Side-chain changes in a minibinder against a KANL3/Tex30 hydrolase-like protein

A phenylalanine on a loop, with a leucine beside it, gave this binding site a distinctive hydrophobic patch among histidines and acidic residues. The target was a KANL3/Tex30 alpha/beta hydrolase-like domain-containing protein from Gammaproteobacteria, and the binder was a helical minibinder of 65 residues. All structures and binding effects described here were computed, not measured.

Target sequence: MAAQQRQSLSGPAGNLEAVVEQGSETPSFVAIICHPHPLFGGTMDNKVVTSLSRLARDQGAVVVRFNFRGVGESQGAYSDGIGETEDLLAIHSWLTHAWPDLPLWLAGFSFGSFVAARGAEILKANGMPARELLLVAPPVHHYPFDEIEQTGCPVTVVQGEDDEVVPAEQVFRWVDATPLAPDLIRFPDCGHFFHGKLVELKQAAASHLPA

Starting binder: TIEELERQIEEGGEELQRVGDMLEEARARGESPERIEELKQEIRRLYAEKLELHFELHRAELAAQ

Folding the sequences together gives this model.
């Protein structure tokens, strides 16, 4: 079993609850996985989040999953993606200080994909682009993904075709129009939470990890 | 009021669970694509309403500080 460590990390609204896992003594990349909307029960322990975290760990990452402000033991309050992006950037700062010079895999599920996309653009603007960005079931109908124009890295979108929360056709239209030019992976007969599809989700994501 | 918003958020969550269960049952019975789409649209409507109530609650809590 890879080492797993609960940590309390410093964030801009107070401490952030995190789990750090390391699958190799000589890690080849770092990973940060953002959880879905806390109002609908999203935490760092969401099964999409933990599945992606296990994938990254098993592929040689130091991987962090963390609770956004106001979730679980994390301090602060829900901030509609803006403060949550600041939380992500604080996690990134900690991770790159502890593990310098490793490429970043940044991923998010649902609401977490919006935070991840915003974070990726800011990191690019700061001269520290992620190596790969994964957006799982991006809620393009609720959040302004059109405002995210540059990430400096390949972007992959994974979308269930039978998604009951995020209208899949709106995701497909956004993918076709965005300057981010994402690779789109469509999952037939798959709802928002990827029930019965988590193995397939990991297999799809595995081709888009930092080399 | 904060108490009224909290009640509305809880009621919205209960309805969202109920409609989610209806969708799962409809899928299992192989009901029509039109019925499946109706249930998905209702889930999306309830989801959006709950988000709006949450924003209102947050604003009300800030105003009460």
């Amino acid at each position: 079993m890879a080492a797993q460590q609960r940590q309390s990390l410093s964030g801009p609204a107070g401490n952030l609850e995190a789990v750090v896992e390391q699958g190799s003594e000589t890690p080849s990349f770092v990973a940060i996985i953002c959880h879905p909307h806390p109002l609908f029960g999203g935490t760092m322990d969401n099964k999409v989040v933990t599945s992606l975290s296990r994938l990254a760990r098993d592929q040689g990452a130091v991987v962090v999953r963390f609770n956004f402000r106001g979730v679980g033991e994390s301090q602060g309050a829900y901030s509609d993606g803006i403060g949550e992006t600041e939380d992500l950037l604080a996690i990134h700062s900690w991770l790159t200080h502890a593990w310098p010079d490793l490429p970043l895999w940044l991923a998010g599920f649902s609401f977490g994909s919006f935070v991840a996309a915003r974070g990726a653009e800011i990191l690019k603007a700061n001269g520290m682009p992620a190596r790969e960005l994964l957006l799982v079931a991006p809620p393009v109908h609720h959040y302004p993904f059109d405002e995210i124009e540059q990430t400096g890295c390949p972007v992959t979108v994974v979308q269930g075709e039978d998604d009951e929360v995020v209208p899949a056709e709106q995701v497909f239209r956004w993918v076709d129009a965005t300057p981010l030019a994402p690779d789109l992976i469509r999952f037939p007969d798959c709802g928002h939470f990827f029930h019965g599809k988590l193995v397939e989700l990991k297999q799809a994501a595995a081709s888009h990890l930092p080399a | 009021t904060i108490e009224e918003l909290e009640r509305q958020i809880e009621e919205g969550g209960e309805e969202l669970q109920r409609v989610g269960d209806m969708l799962e049952e409809a899928r299992a019975r192989g009901e029509s694509p039109e019925r499946i789409e109706e249930l998905k649209q209702e889930i999306r409507r309830l989801y959006a309403e709950k988000l709006e109530l949450h924003f209102e609650l947050h604003r009300a809590e800030l105003a009460a500080q």

In the starting model, helix 2 of the binder ran along the target's loops. Its K40, I43 and R44 met the acidic stretch at target D162 to E164, its Y47, K50 and L51 gathered around target F40, and its H54 and F55 reached target Y78. Helix 1 contributed L16, L23 and R27. Each candidate was made from, and compared with, the best design up to that point, called the reference.

1. Here R44->Y + Y47->N was examined. Predicted binding to the target was greatly diminished, and the starting design remained the reference. On helix 2, R44 had hydrogen-bonded to the backbone of target D163 and lain along E164, V165 and P167, while binder Y47 had rested against target F40 and V165. The candidate could not be placed reliably, so its contacts were unknown. It gave up both a positive charge by an acidic loop and a ring by a hydrophobic patch, and either loss could have been responsible.

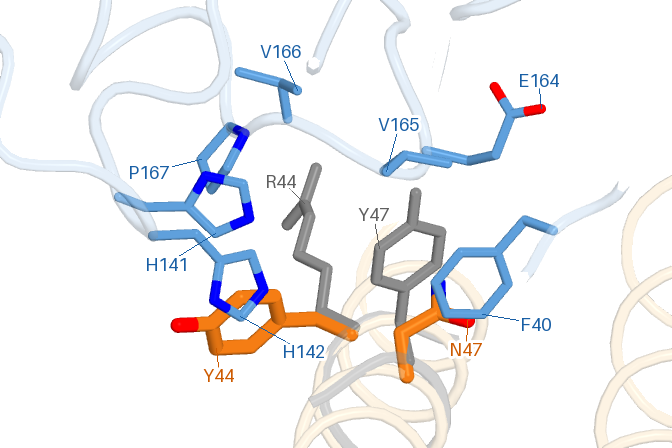
R44->Y + Y47->N laid onto the reference pose near target F40, E164, V165 and P167, with old side chains in gray, new ones in orange and target residues in blue. These views use one predicted model apiece and draw its polar contacts as dashes; the discussion ignores those that don't recur across predictions.

2. Taken on its own, F55->R appeared to favor binding strongly in the prediction, and this candidate became the reference. The phenylalanine on helix 2 had leaned against target Y78 and D80. Arginine stayed against D80, formed a salt bridge with it and donated a hydrogen bond to the backbone of target H142. Elsewhere, binder Y47 reached target H142 and binder H58 hydrogen-bonded to the backbone of target Y78, while binder L51 left target F40. A cation probably suited the neighboring carboxylate much better than a nonpolar ring had.

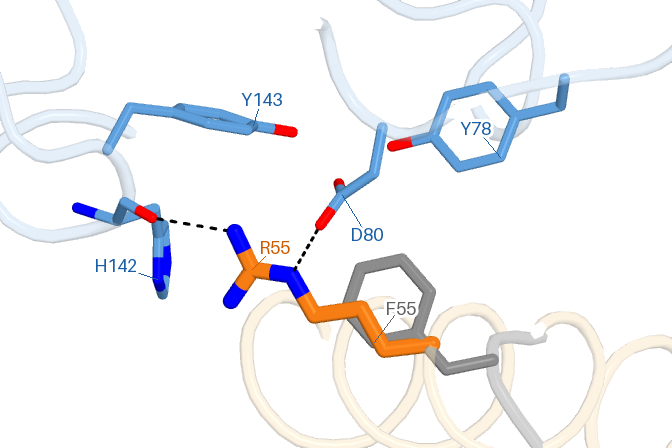
F55->R with target Y78, D80, H142 and Y143.

3. K50->I was expected to leave binding about as it was, and it was not carried forward. In the reference, this helix 2 lysine lay across target L39 and F40 and hydrogen-bonded to the backbone of L39. Isoleucine touched only F40. The hydrogen bond therefore seemed to be worth little, as is common for bonds that compete with water.

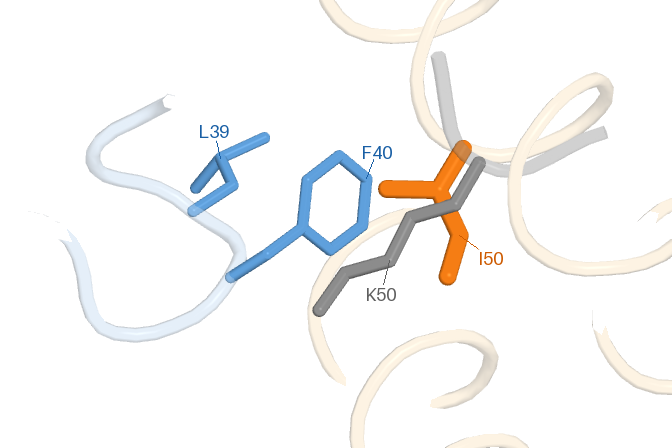
K50->I beside target L39 and F40.

4. The binder bearing K50->M was predicted to engage the target about as tightly as the reference did, so lysine stayed. Methionine kept the contact with target L39 but lost F40 and the hydrogen bond. Further along, binder H54 met target H37 and binder H58 settled against target Y78. With three different side chains faring alike, position 50 appeared tolerant, at least of residues with some aliphatic surface.

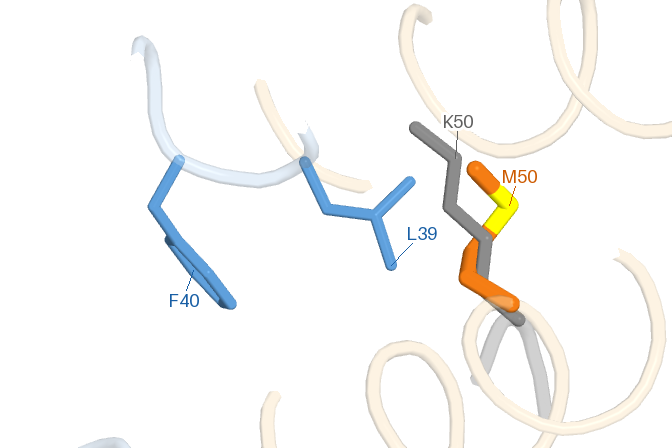
K50->M beside target L39 and F40.

5. Relative to the reference, E24->F weakened the modelled association with the target and was dropped. The glutamate on helix 1 had only grazed target H195, and phenylalanine found no lasting partner. Binder R27 also lost a salt bridge to target E164. The glutamate may have helped orient that arginine, one helical turn away, though its own faint contact explained little.

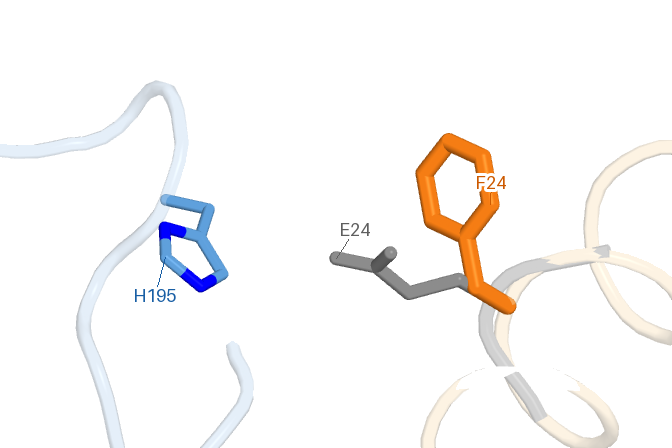
E24->F near target H195.

6. Here R44->I was examined. Computed binding was sharply diminished, and arginine was retained. It had hydrogen-bonded to the backbones of target D163 and E164 while stretching along E164, V165 and P167. With isoleucine, no dependable bound arrangement emerged. This single mutation suggested that hydrophobic bulk was not enough here, since a short, branched side chain has neither arginine's reach nor its charge and hydrogen-bond donors.

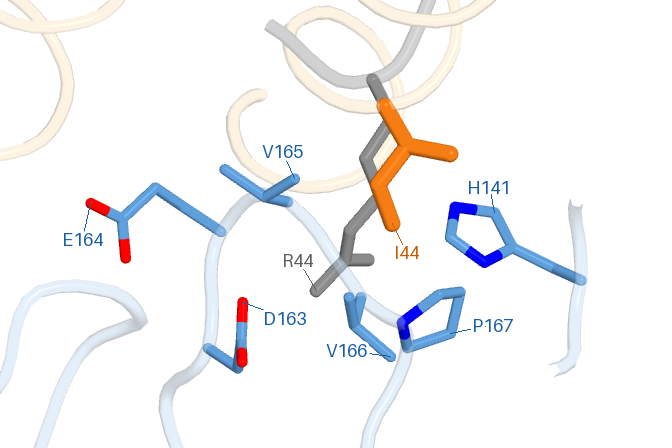
R44->I with target D163, E164, V165 and P167.

7. Taken together, A48->G + H54->Y appeared to favor binding in the model, and both helix 2 mutations entered the reference. Position 48 only brushed target H142, before and after. At position 54, histidine had touched target L39 and Y78, whereas tyrosine sat against H37 and Y78. Binder H58 drew closer to target Y78, and binder R44 no longer rested on target E164. The larger ring plausibly fitted its aromatic neighbors better, but neither mutation was tested alone, so the gain belonged to the pair.

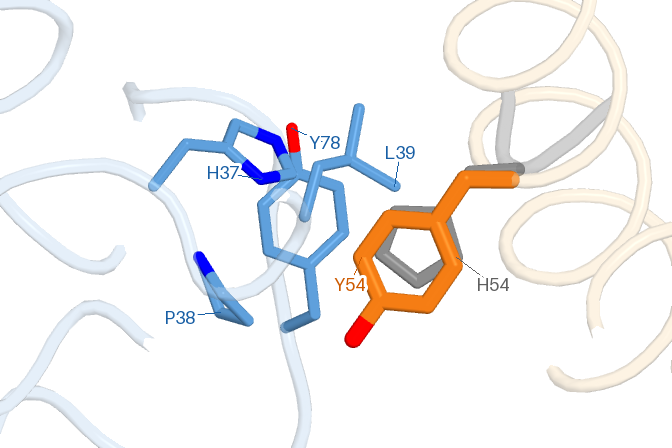
H54->Y among target H37, P38, L39 and Y78.

8. E61->R was expected to improve binding, and it was carried forward. Near the end of helix 2, glutamate had made no persistent contact, whereas arginine reached target A77. Binder Y47 gained target H141 and binder R44 settled back onto target E164, although binder E24 now lay close to the like charge of E164. The longer side chain probably extended the interface, and reversing the charge may also have suited a generally acidic site.

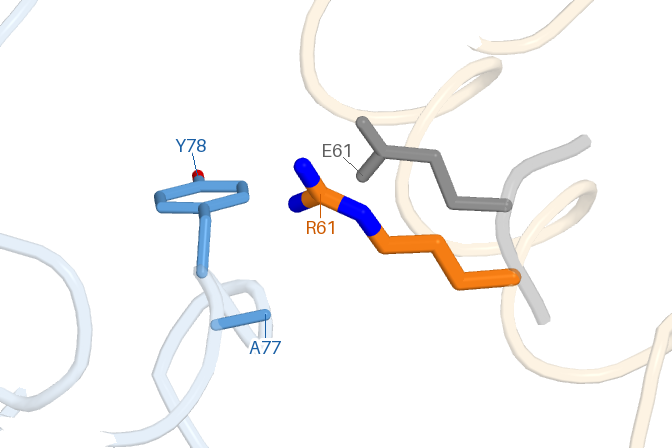
E61->R next to target A77 and Y78.

9. The binder bearing L51->F was predicted to engage the target far less tightly than the reference did, and it was set aside. In the middle of helix 2, leucine had nestled among target H37, L39, H142 and Y143. Phenylalanine kept all but L39, while binder R44 eased off target E164 and binder Y47 lost target H141. The rigid ring was probably too large for this hollow and disturbed the seating of the helix.

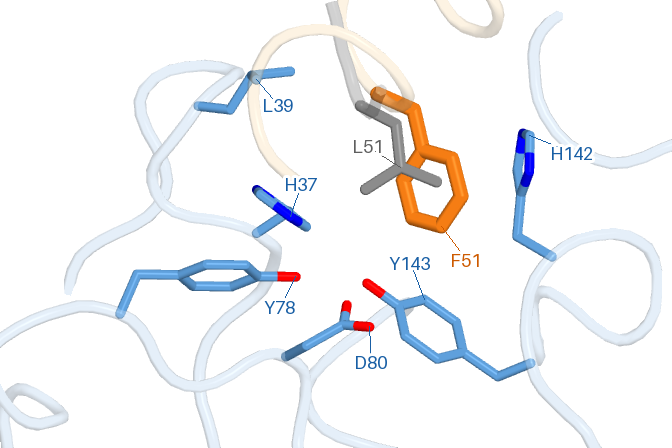
L51->F among target H37, L39, H142 and Y143.

10. Relative to the reference, K40->L greatly weakened the predicted association, so lysine was kept. Both side chains touched target E164 from helix 2, but only lysine formed a salt bridge with target D162. Binder R27 also lost its salt bridges to target D162 and E164, and binder Y47 lost target H141. Nonpolar contact apparently could not replace a positive charge facing this acidic loop.

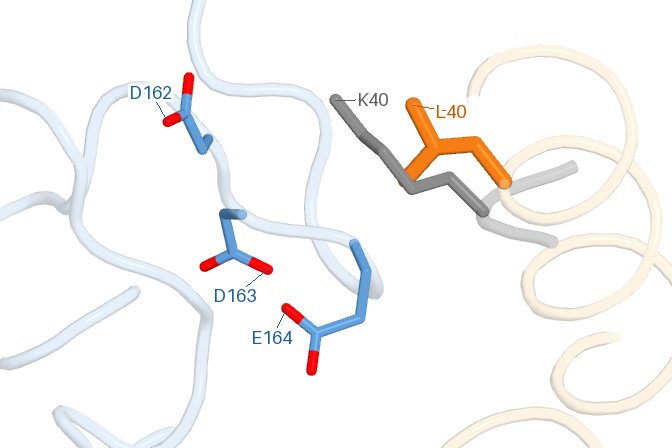
K40->L facing target D162, D163 and E164.

11. Here Y54->R was examined. Modelled binding was severely diminished, and tyrosine stayed. Arginine touched the same target residues that tyrosine did in the current reference, namely H37, L39 and Y78, and the only loss was between binder Y47 and target H141. The contacts hardly explained so large a drop. One possibility was that this recess preferred a neutral ring to a flexible, charged group that is costly to remove from water.

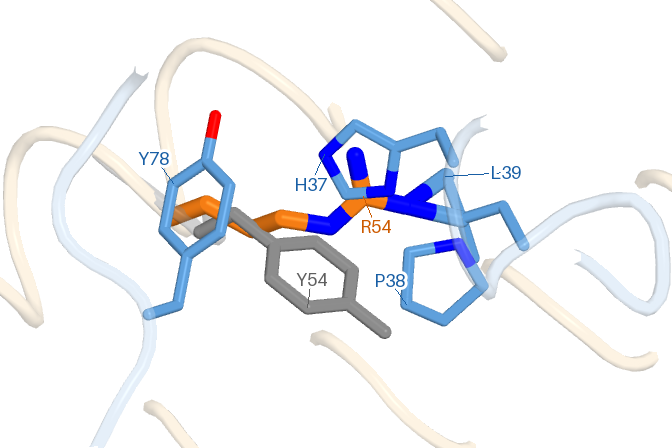
Y54->R among target H37, P38, L39 and Y78.

12. Taken as a pair, R44->H + R55->H appeared to disfavor binding strongly in the prediction, and neither was kept. Binder H44 touched only target P167, without arginine's hydrogen bonds to the D163 and E164 backbones. Binder H55 hydrogen-bonded to target D80 but lacked the salt bridge and the bond to the H142 backbone. Binder R27 lost its salt bridge to target D162, and binder Y47 lost target H141. Histidine, shorter and mostly uncharged, seemed a poor stand-in for arginine, though the cost could not be divided between the positions.

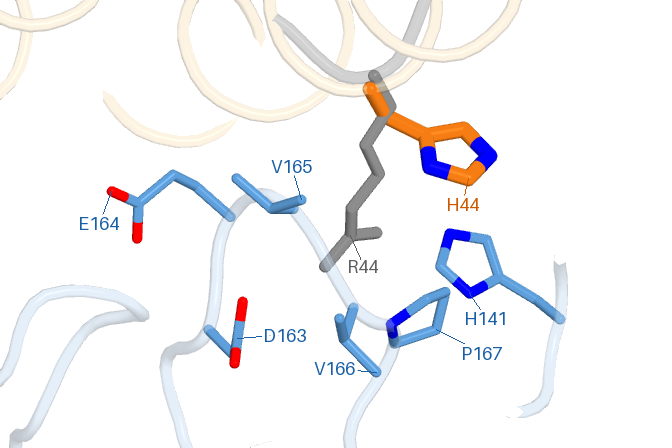
R44->H with target D163, E164, V165 and P167.

13. Y47->E was expected to weaken binding drastically, and the reference stood. The tyrosine had occupied the center of the interface, spanning target L39, F40, H141, H142 and V165. The glutamate candidate had no trustworthy placement on the target. Replacing a broad ring with a carboxylate probably removed central packing and brought a negative charge to a largely hydrophobic spot.

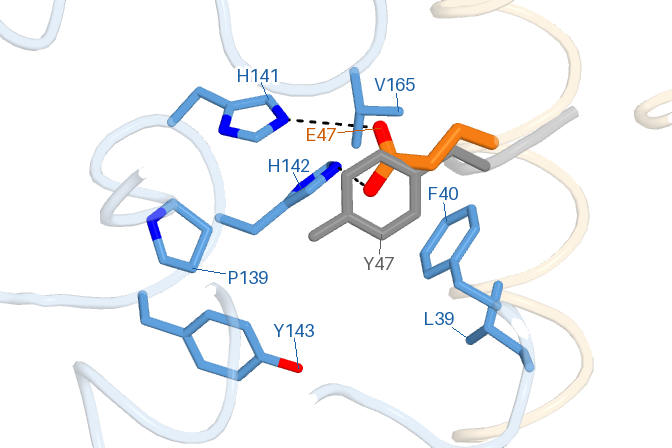
Y47->E with target L39, F40, H141, H142 and V165.

14. The binder bearing E24->D + G48->V was computed to engage the target much less tightly than the reference did, and it was discarded. Binder E24 had by now rested against target H195, near E164, but the shorter aspartate held no stable contact. Valine pressed on target H142, which glycine had only skimmed, while binder R44 lost target V165 and binder Y47 lost target H141. Crowding at position 48, lost reach at position 24, or both could have caused the drop.

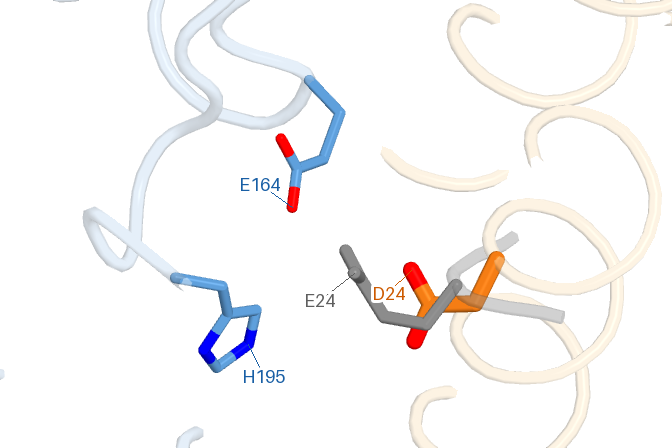
E24->D near target E164 and H195.

15. Relative to the reference, G13->K strengthened the predicted association, and this candidate became the new reference. Glycine on helix 1 had offered the target no regular contact, whereas lysine lay against target L39. Its methylene chain probably covered more of the hydrophobic patch. Lysine also favors helices more than glycine does, which may have steadied the binder.

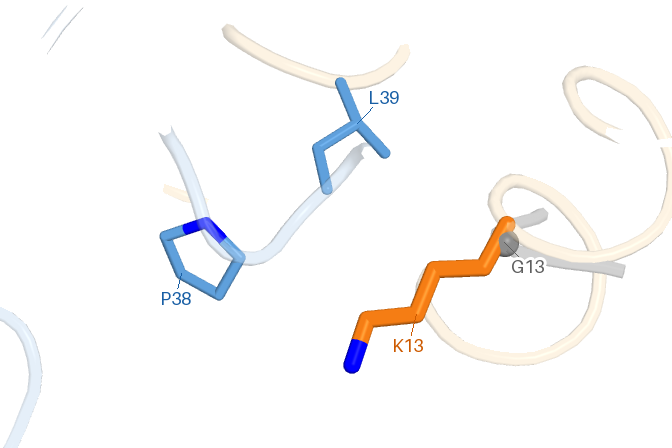
G13->K beside target P38 and L39.

16. Here R61->N was examined. Predicted binding was essentially unaffected, and arginine remained. Asparagine made only glancing contact with target A77, on which arginine had rested. This suggested that the earlier gain at position 61 owed more to removing glutamate than to touching A77 or adding a positive charge.

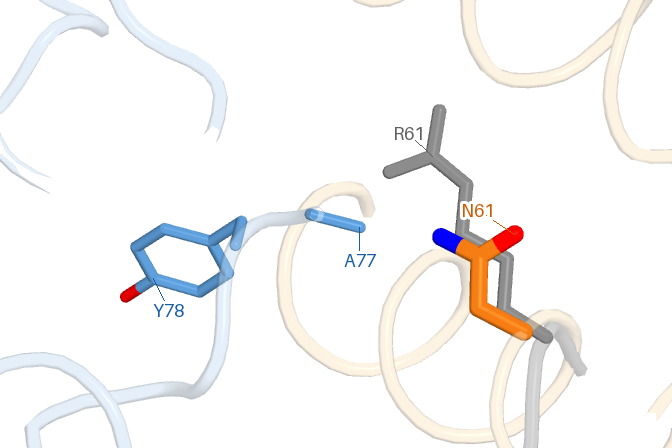
R61->N next to target A77 and Y78.

17. Taken on its own, R27->H appeared binding-neutral in the model, and it was not adopted. The helix 1 arginine had hydrogen-bonded to the backbone of target D162 and formed a salt bridge with E164. Histidine kept no steady hold on the target, and binder E24 moved away from target E164 and H195. Relief of the repulsion between those glutamates may have offset the lost bonds, or the bonds may have contributed little.

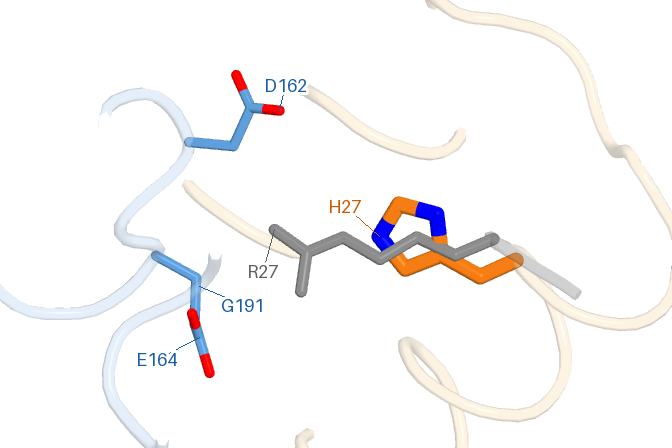
R27->H near target D162, E164 and G191.

The best design overall was candidate 15, which carried G13->K + A48->G + H54->Y + F55->R + E61->R. It was predicted to bind far better than the starting design, and its interface was modelled with confidence.

Final binder: TIEELERQIEEGKEELQRVGDMLEEARARGESPERIEELKQEIRRLYGEKLELYRELHRARLAAQ

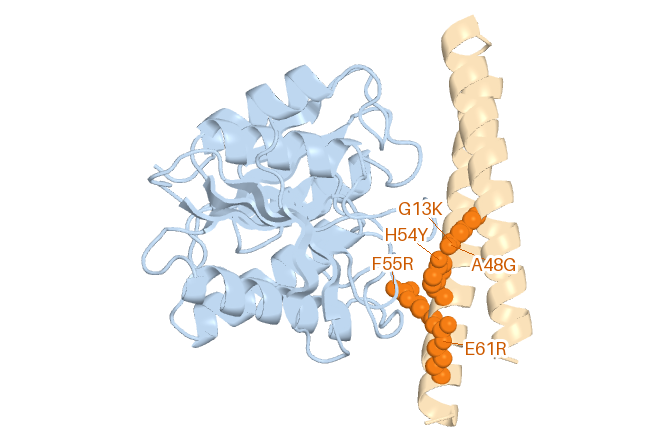
The whole final complex, with the target in pale blue, the binder in pale orange and side chains that differ from the start as orange spheres.

The predictions favored a binder whose helix 2 offered an uncharged center flanked by positive charges. In the center, they favored tyrosine at 47 across target F40 and its neighbors, leucine at 51 against target H37, H142 and Y143, and a neutral ring at 54 by target Y78, where tyrosine did best in company with glycine at 48. On the flanks, they favored lysine at 40 and arginine at 44 for the target's D162 to E164 loop, and arginine at 55 for target D80. At the edges, they preferred lysine at 13, glutamate at 24, and arginine or asparagine over glutamate at 61, while positions 27 and 50 tolerated the replacements tried. They disfavored a charge at 47 or 54, a bulky ring at 51, and nonpolar side chains at 40, 44 or 55, where the binder faced the target's acidic residues.